# An antibody against a winged helix-turn-helix protein

Let's begin with the surface our binder covers: parts of two helices, the loops that follow them, and both ends of the chain. It belongs to a winged helix-turn-helix domain-containing protein from Snodgrassella, and the binder is an antibody Fv.

Here is the target: MTTKAAQTIQILEYMRAGNSITPIEALQLFGCMRLGARIYDLKQDGHVINTLMVKDEKSGVRYARYSLASLD

And here is the starting design: VH: DVQLQESGPSLVKPSQTLSLTCSVTGDSVSRGRWSWIRKFPGNRLEYMGYVNNKGRAYYNPSLKSRISITRDTSKNQYYLDLNSVTTEDTATYYCANQGLEYWGQGTLVTVSA VL: DIVLTQSPATLSVTPGNSVSLSCRASQSIKRYLHWYQQKSHESPRLLIKYTDFLASGIPSRFRGRGRGTRFRLSINSVETEDFGMYFCQQDLRLPWTFGGGTKLEIK

In silico complex, binder last:
């Protein structure tokens, strides 16, 4: 199993637990630097994923917060 | 290491409610999702449902009108209630963690008049 | 519901020989296929997750392969502790489903 495949699984299970996930959380929890790419992979598997654009108050940086659209 | 243990009655009469408890050690039921699975005579396994870290539940549509899965985070337990049972609900009931990696020992519940 | 069909239903083998068990899905489950062993009077034991990833503590004589709708579990040089039931399970689509099992027994 590749590192990208392992990260995709970790992210999916994190969201399946009822969590949302952001790029910094994916980095901190799973060492994933490309959350958007992992989300794309999950969408190709047929998972329905909500994207919420948020702004970090301290840095002003905008980023995505992802969650499963249903209890999946 | 996560450990799960089922408890509850081994005999239930038809039309009654089957109620089971899963006690969890080594992890918190406030994290992840927590499952119930049953194994019928003849080795058929059925995924029944789960409760997640927000207390929301999923139920297999085959059971949806009869099943309830809840939790008590202060006791680190989660529960199965199956209403209006028939002899066809006779099975060994297991609790398991999110990845179905850790399972309880299983408890045989017989539904008989 | 996604149906998982396991074959053969029973497989007789002499210890030391190798075997291969089949699981077929009614529609693609990509790599979302897991394998369990269950011995008499025991709970299921996770062997392989996500087609080919060996679960913690599982001997390397167990191997998984496949993709999409066709999956196999191989046991190289079967040992006496390997006899029992084997189930495949999918978790791509709810409700999650199990195969009907393959019984591995001594020849």
């Amino acid at each position: 199993m590749t590192t990208k495949a392992a990260q995709t699984i970790q992210i999916l299970e994190y969201m399946r637990a009822g969590n949302s996930i952001t790029p910094i959380e994916a980095l901190q929890l799973f060492g994933c630097m490309r959350l958007g790419a992992r989300i794309y992979d999950l969408k190709q598997d047929g998972h329905v994923i909500n994207t919420l654009m948020v702004k970090d108050e301290k840095s002003g940086v905008r980023y995505a917060r992802y969650s499963l659209a249903s209890l999946d | 290491d996560v450990q799960l243990q089922e408890s509850g009655p081994s005999l239930v009469k038809p039309s009654q409610t089957l109620s089971l408890t899963c006690s969890v050690t080594g992890d918190s039921v406030s994290r992840g999702r927590w499952s119930w699975i049953r194994k019928f005579p003849g080795n058929r396994l059925e995924y029944m449902g789960y409760v997640n870290n927000k207390g929301r539940a999923y139920y297999n549509p085959s059971l949806k009108s009869r099943i309830s899965i809840t939790r008590d985070t202060s006791k680190n337990q989660y529960y199965l209630d199956l209403n209006s049972v028939t002899t066809e609900d006779t099975a060994t009931y297991y609790c398991a963690n999110q990845g179905l990696e850790y399972w309880g020992q299983g408890t045989l519940v017989t539904v008989s008049a | 519901d996604i149906v998982l069909t396991q074959s053969p239903a029973t497989l007789s083998v002499t210890p030391g020989n190798s075997v291969s068990l089949s699981c077929r899905a009614s529609q693609s489950i990509k790599r979302y296929l897991h394998w369990y062993q269950q011995k008499s009077h025991e709970s299921p034991r996770l062997l392989i997750k996500y087609t080919d990833f060996l679960a913690s503590g599982i001997p390397s004589r167990f191997r998984g392969r496949g993709r999409g709708t066709r999956f196999r579990l191989s046991i190289n040089s079967v040992e006496t502790e390997d006899f029992g039931m084997y189930f495949c399970q999918q978790d791509l689509r709810l409700p999650w489903t199990f195969g009907g099992g393959t019984k591995l027994e001594i020849k």

Every structure and every verdict on binding that follows comes from computation, with no experiment behind it. H: and L: mark the antibody's heavy and light chains, each numbered sequentially, and target residues have no prefix.

One target helix presents I9, L12, E13, R16 and A17, then turns through G18 and N19. Another presents D45, with H47 just beyond it, and the tail ends in L71 and D72. The light chain lies across the helices, while the heavy chain reaches E13, R16, the turn and the tail. A script makes each candidate by mutating the best design so far.

## The helices and the G18 turn

Our first candidate, L:Y32->F + L:R93->K, is predicted to be a far worse binder than the starting design. L:Y32 rests against L12 and D45 and hydrogen bonds to D45 and H47. Phenylalanine, lacking the hydroxyl, only grazes the target. The lysine loses the arginine's bond to the D45 backbone, and H:N53 loses its main-chain bond to A17. The missing hydroxyl is a plausible cause, though the mutations come together.

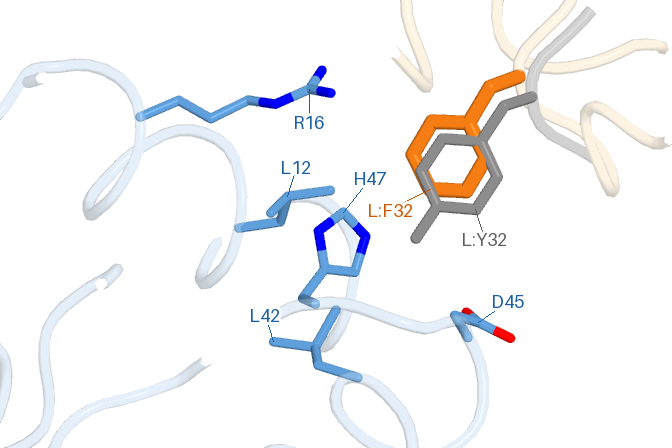
L:Y32->F beside L12, D45 and H47, with the old side chain gray, the new one orange and target residues blue. These views use one predicted model apiece and draw its polar contacts as dashes; the text goes by what most predictions agree on, which may be fewer bonds.

H:N52->T + L:R93->T makes predicted binding little different, so we keep the starting design. H:T52 sits against A17 and G18, which the asparagine only brushes. Meanwhile, L:T93 gives up the bond to the D45 backbone, and H:N53 loses a bond to A17. Gains and losses may cancel.

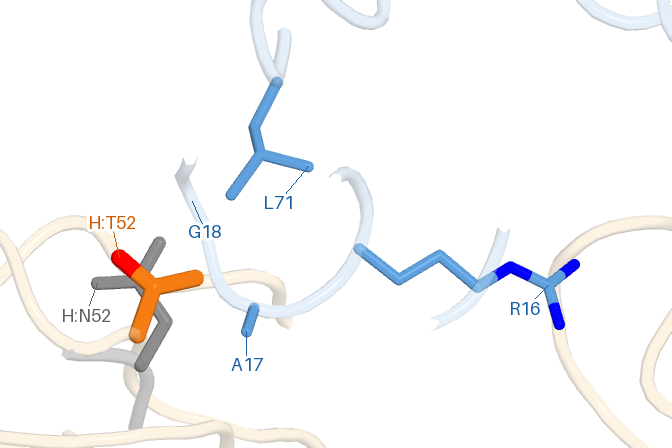
H:N52->T beside R16, A17, G18 and L71.

With H:N52->D + L:F53->M present, the binder's hold is expected to tighten, and this becomes the best design so far. The aspartate makes no lasting contact where the asparagine makes faint ones, and the methionine lies against M1 as the phenylalanine does. The contacts don't explain this gain.

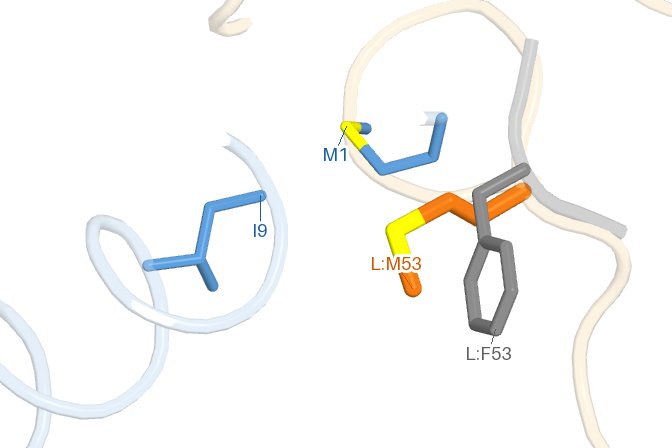
L:F53->M beside M1 and I9.

The H:R33->S + L:Y50->W candidate is a better predicted binder than the best design so far, and we carry both mutations forward. Serine keeps a hydrogen bond to the R16 backbone, giving up packing but removing a positive charge beside that arginine. Tryptophan trades the tyrosine's bond to E13 for packing that extends from I9 to L12. H:D52 and H:R56 also engage G18, while L:R93 releases the D45 backbone. Less repulsion or broader hydrophobic contact could each help.

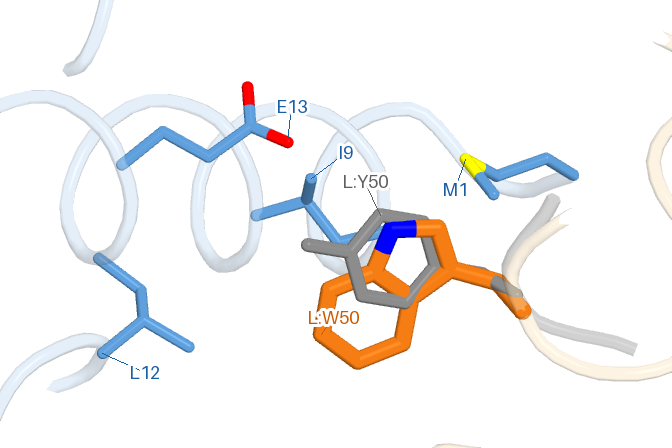
L:Y50->W beside M1, I9, L12 and E13.

## The D45 patch and the tail

L:Y32->F + L:L94->R makes computed binding weaker, so we set it aside. The arginine exchanges packing on L71 for a salt bridge to D72. The phenylalanine contacts I9 and L12, but the tyrosine's bonds to D45 and H47 are gone. Seeing that loss with a different partner mutation strengthens the suspicion that the hydroxyl matters.

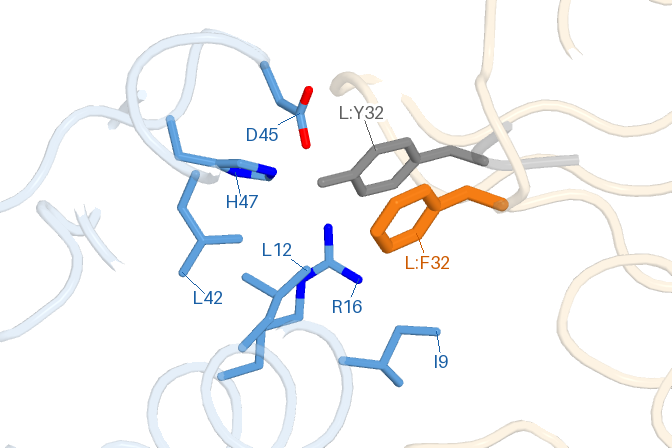
L:Y32->F beside I9, L12, D45 and H47.

With L:L92->V + L:L94->I, the modelled grip holds about steady, and we keep neither mutation. Valine lies against D45 just as leucine does, while isoleucine slips away from L71. Similar hydrophobic side chains seem tolerable here, even at the price of that tail contact.

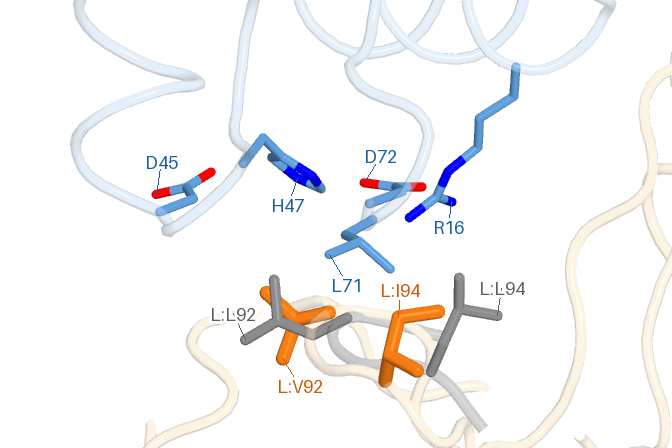
L:L92->V + L:L94->I with D45, H47, L71 and D72.

## Along the helix from I9 to R16

Against this target, H:S33->Y + L:W50->Y is predicted to bind worse than the best design so far. Both tyrosines hydrogen bond to E13, and H:Y33 leans on R16. But the serine's bond to the R16 backbone and the tryptophan's contact with L12 disappear, as do contacts from H:D52 and H:R56 to G18. New bonds to E13 apparently don't compensate.

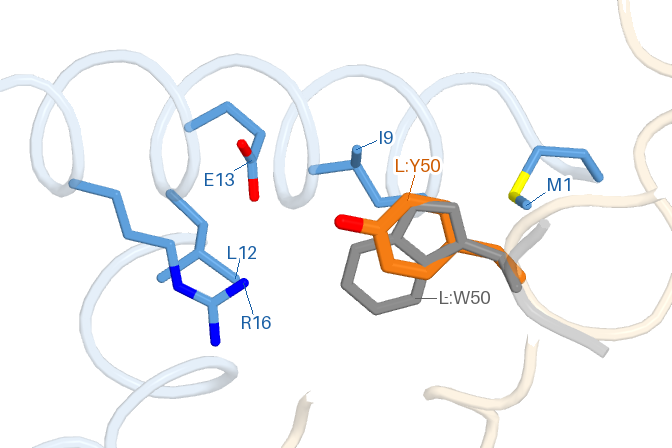
L:W50->Y beside I9, L12, E13 and R16.

L:W50->L + L:W96->V makes predicted binding much weaker. Leucine still reaches I9 but no longer L12, and valine loses the tryptophan's contact with R16. Broad aromatic rings cover a helix surface well, and shrinking both probably leaves too much of it uncovered, despite new contacts elsewhere with A17 and H47.

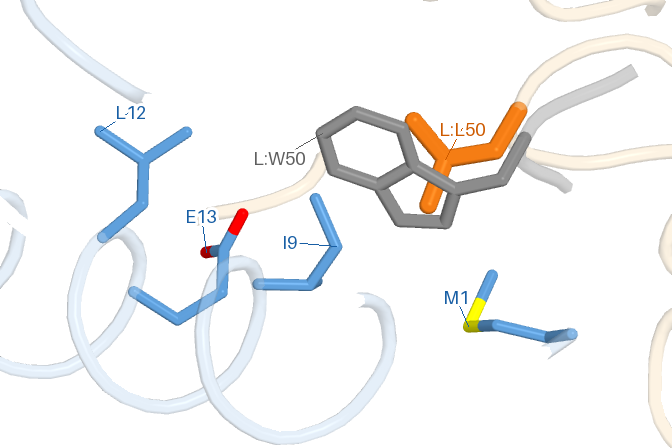
L:W50->L beside M1, I9, L12 and E13.

Given H:S33->G + L:W50->F, the hold is expected to stay about the same, and the best design so far stands. Glycine loses the bond to the R16 backbone, but H:Y50 supplies one. Phenylalanine covers A5 and I9 instead of I9 and L12, and L:K49 gains a salt bridge to E13 as H:Q98 lets go of that residue's backbone. Neighbours seem able to compensate, and this ring evidently need not reach L12.

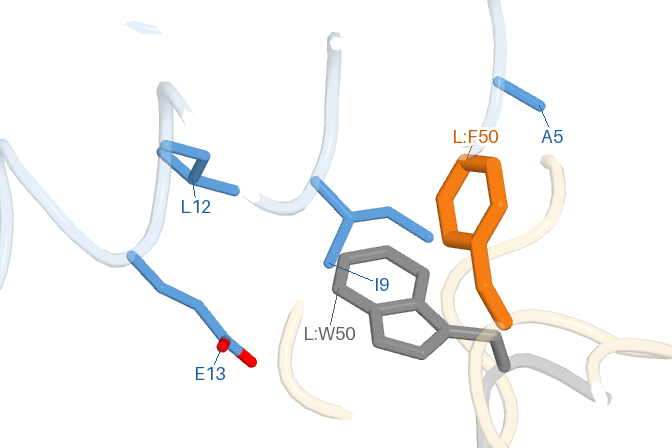
L:W50->F beside A5, I9, L12 and E13.

## The turn and the rim of the site

The H:N53->E + L:L92->G candidate is computed to be a far worse binder than the best design so far. Beforehand, H:N53 hydrogen bonds to the A17 backbone and to N19, and L:L92 rests on D45. Afterwards, the antibody cannot be placed reliably, so we have no new contacts to read. Glutamate lacks asparagine's side-chain hydrogen bond donor, and glycine removes packing and adds flexibility; either could hurt.

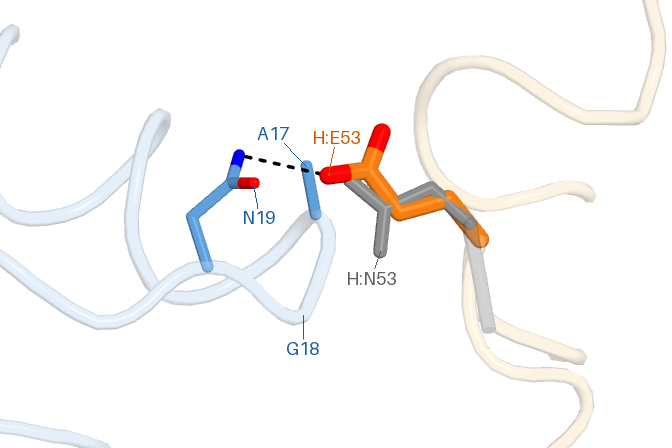
H:N53->E beside A17, G18 and N19.

H:S33->V + H:N53->M makes modelled binding much weaker. Valine touches L71 instead of bonding to the R16 backbone. Methionine stays against G18 but loses the bonds to A17 and N19, and H:D52, H:K54 and H:R56 all lose contacts with G18. The exposed backbone of this turn seems to need polar partners.

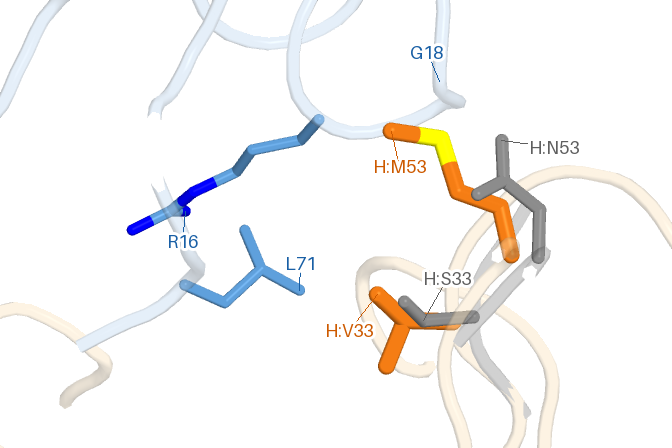
H:S33->V + H:N53->M with R16, G18 and L71, the old binder laid onto the new pose.

With L:L92->T + L:L94->Q in place, the hold is predicted to loosen. Glutamine preserves the leucine's contact with L71, but threonine only skims D45 and H47, and L:K30 stops packing against D45. Since valine is tolerated at L:92, the similarly shaped threonine may be too polar, although the glutamine could contribute.

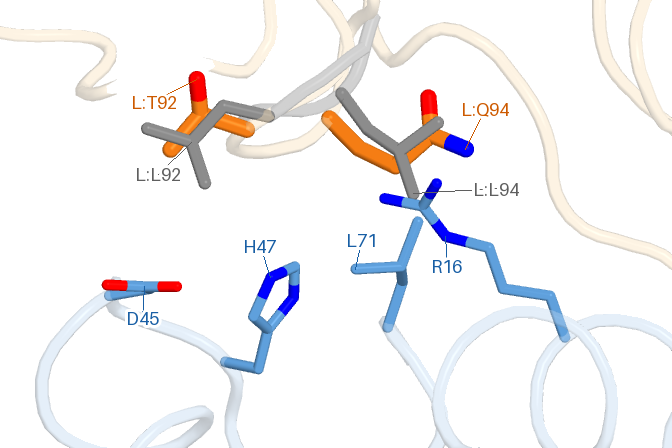
L:L92->T + L:L94->Q with R16, D45, H47 and L71.

## Around R16

L:D91->T + L:W96->Q gives a worse predicted binder than the best design so far. Threonine retains the main-chain hydrogen bond to R16 but cannot form the aspartate's salt bridge. Glutamine loses the tryptophan's packing on R16, and H:Q98 comes off it too. R16 thus loses a countercharge and an aromatic neighbour together, and this candidate cannot separate their effects.

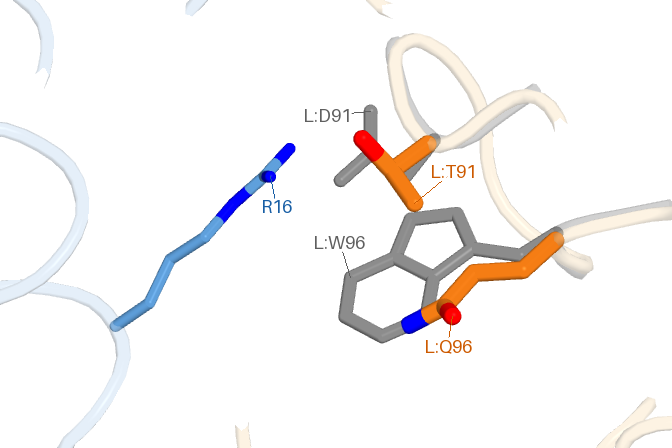
L:D91->T + L:W96->Q around R16.

H:Q98->K + L:Y32->L makes computed binding far weaker, with no trustworthy arrangement of the complex. The original glutamine bonds to the E13 backbone and lies against R16 and A17, while the tyrosine bonds to D45 and H47. Lysine would bring positive charge near R16, and leucine has neither ring nor hydroxyl, so contact with both helices may suffer.

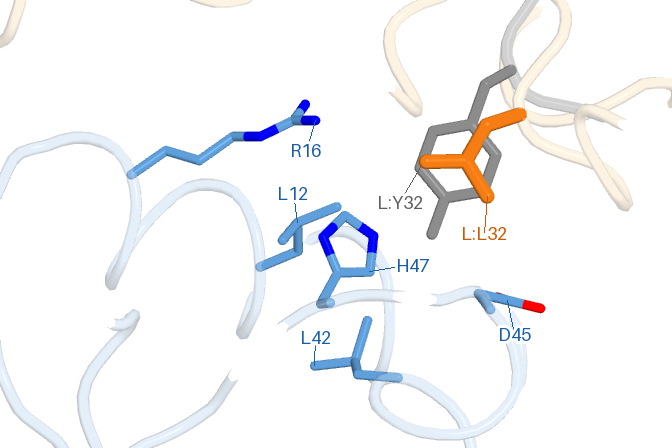
L:Y32->L beside L12, L42, D45 and H47.

Provided H:S33->R + L:D91->T is present, the hold is predicted to tighten, and we have a new best design so far. The returning arginine keeps the bond to the R16 backbone, packs against R16 despite their like charges, and reaches the D72 backbone. L:L94 also gains contact with D72. Threonine again keeps its main-chain bond without the salt bridge, and some G18 contacts go. A better grip on the tail may outweigh those losses. The salt bridge is dispensable here, which casts suspicion on the earlier removal of L:W96.

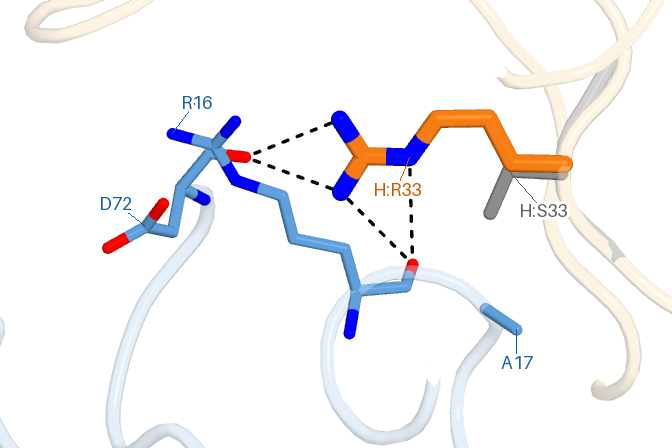
H:S33->R beside R16, A17 and D72.

## Between the tail and the turn

The H:Y58->L + L:L94->R candidate is expected to bind worse than the best design so far. Both original residues lie against L71, and neither replacement does. H:L58 merely brushes S70 and D72, while L:R94 touches D72 without a salt bridge. H:R33 also loses its bond to D72. Uncovering the hydrophobic L71 is a likely cost.

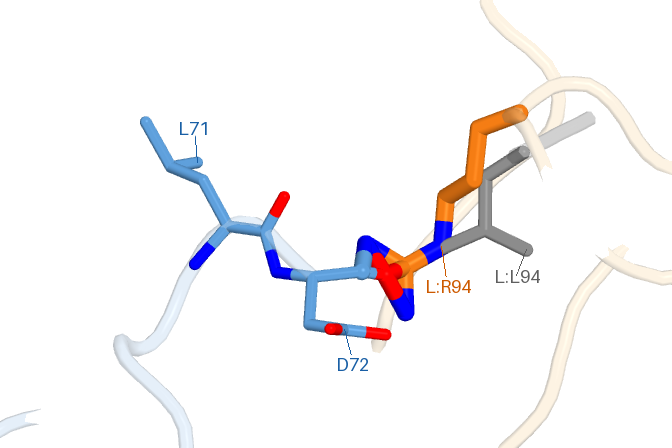
L:L94->R beside L71 and D72.

H:D52->L + L:R93->M makes predicted binding weaker. Both original residues have only glancing contacts. Leucine now presses against A17, and methionine finds no stable partner. The larger change is at H:R33, which leaves R16 and D72 for a salt bridge with E13. Perhaps the aspartate helps to position that arginine.

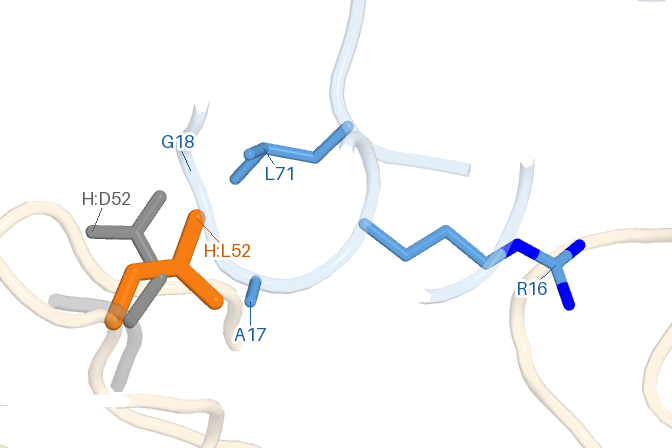
H:D52->L beside R16, A17, G18 and L71.

With H:R33->I + H:R56->Y, the modelled hold loosens sharply, and the antibody's placement becomes uncertain. Isoleucine's side chain cannot replace the arginine's bonds to the R16 and D72 backbones. H:R56 only grazes G18 beforehand, so H:33 is the likelier source of trouble, though a bulky tyrosine could also interfere.

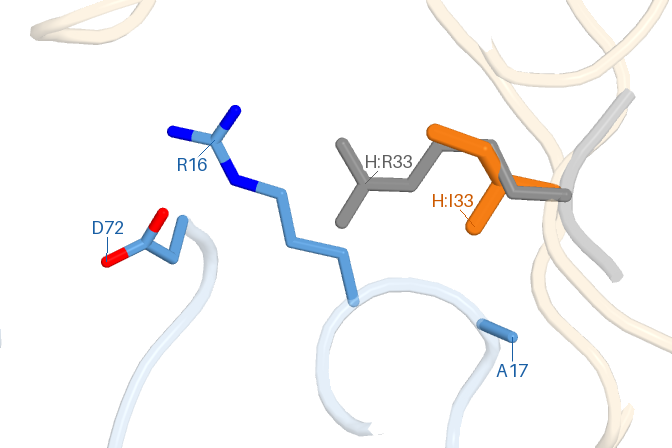
H:R33->I with R16, A17 and D72, the variant laid onto the earlier design's pose.

## The whole interface

The best design overall carries H:N52->D + L:Y50->W + L:F53->M + L:D91->T, with H:R33 restored. It is predicted to bind far better than the start, and its interface is modelled with confidence.

Here is its sequence: VH: DVQLQESGPSLVKPSQTLSLTCSVTGDSVSRGRWSWIRKFPGNRLEYMGYVDNKGRAYYNPSLKSRISITRDTSKNQYYLDLNSVTTEDTATYYCANQGLEYWGQGTLVTVSA VL: DIVLTQSPATLSVTPGNSVSLSCRASQSIKRYLHWYQQKSHESPRLLIKWTDMLASGIPSRFRGRGRGTRFRLSINSVETEDFGMYFCQQTLRLPWTFGGGTKLEIK

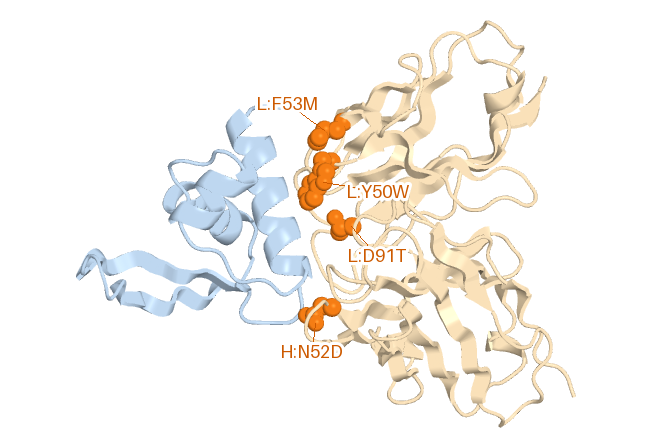
The final complex, with the target pale blue, the binder pale orange and side chains that differ from the start as orange spheres.

So what does this target want? Because the mutations come in pairs, our answers are inferences. The predictions favor well-placed hydrogen bonding groups: tyrosine at L:32 for D45 and H47, asparagine at H:53 for the turn, and probably glutamine at H:98 for E13. They favor an aromatic ring at L:50 over I9, tryptophan at L:96 near R16, a hydrophobic residue at L:92, and cover for L71 from H:Y58 and an aliphatic L:94.

At H:33, context matters. Serine or glycine serves alongside L:D91, while the best prediction combines arginine with L:T91 and H:D52, reaching the backbones of both R16 and D72.

The predictions argue against stripping hydrogen bond donors from L:32 or H:53, replacing the interface aromatics with smaller aliphatic side chains, and putting valine or isoleucine at H:33. They also caution against judging a design by its salt bridges, since candidates that gain one can fare worse, and the best design gives up the one to R16.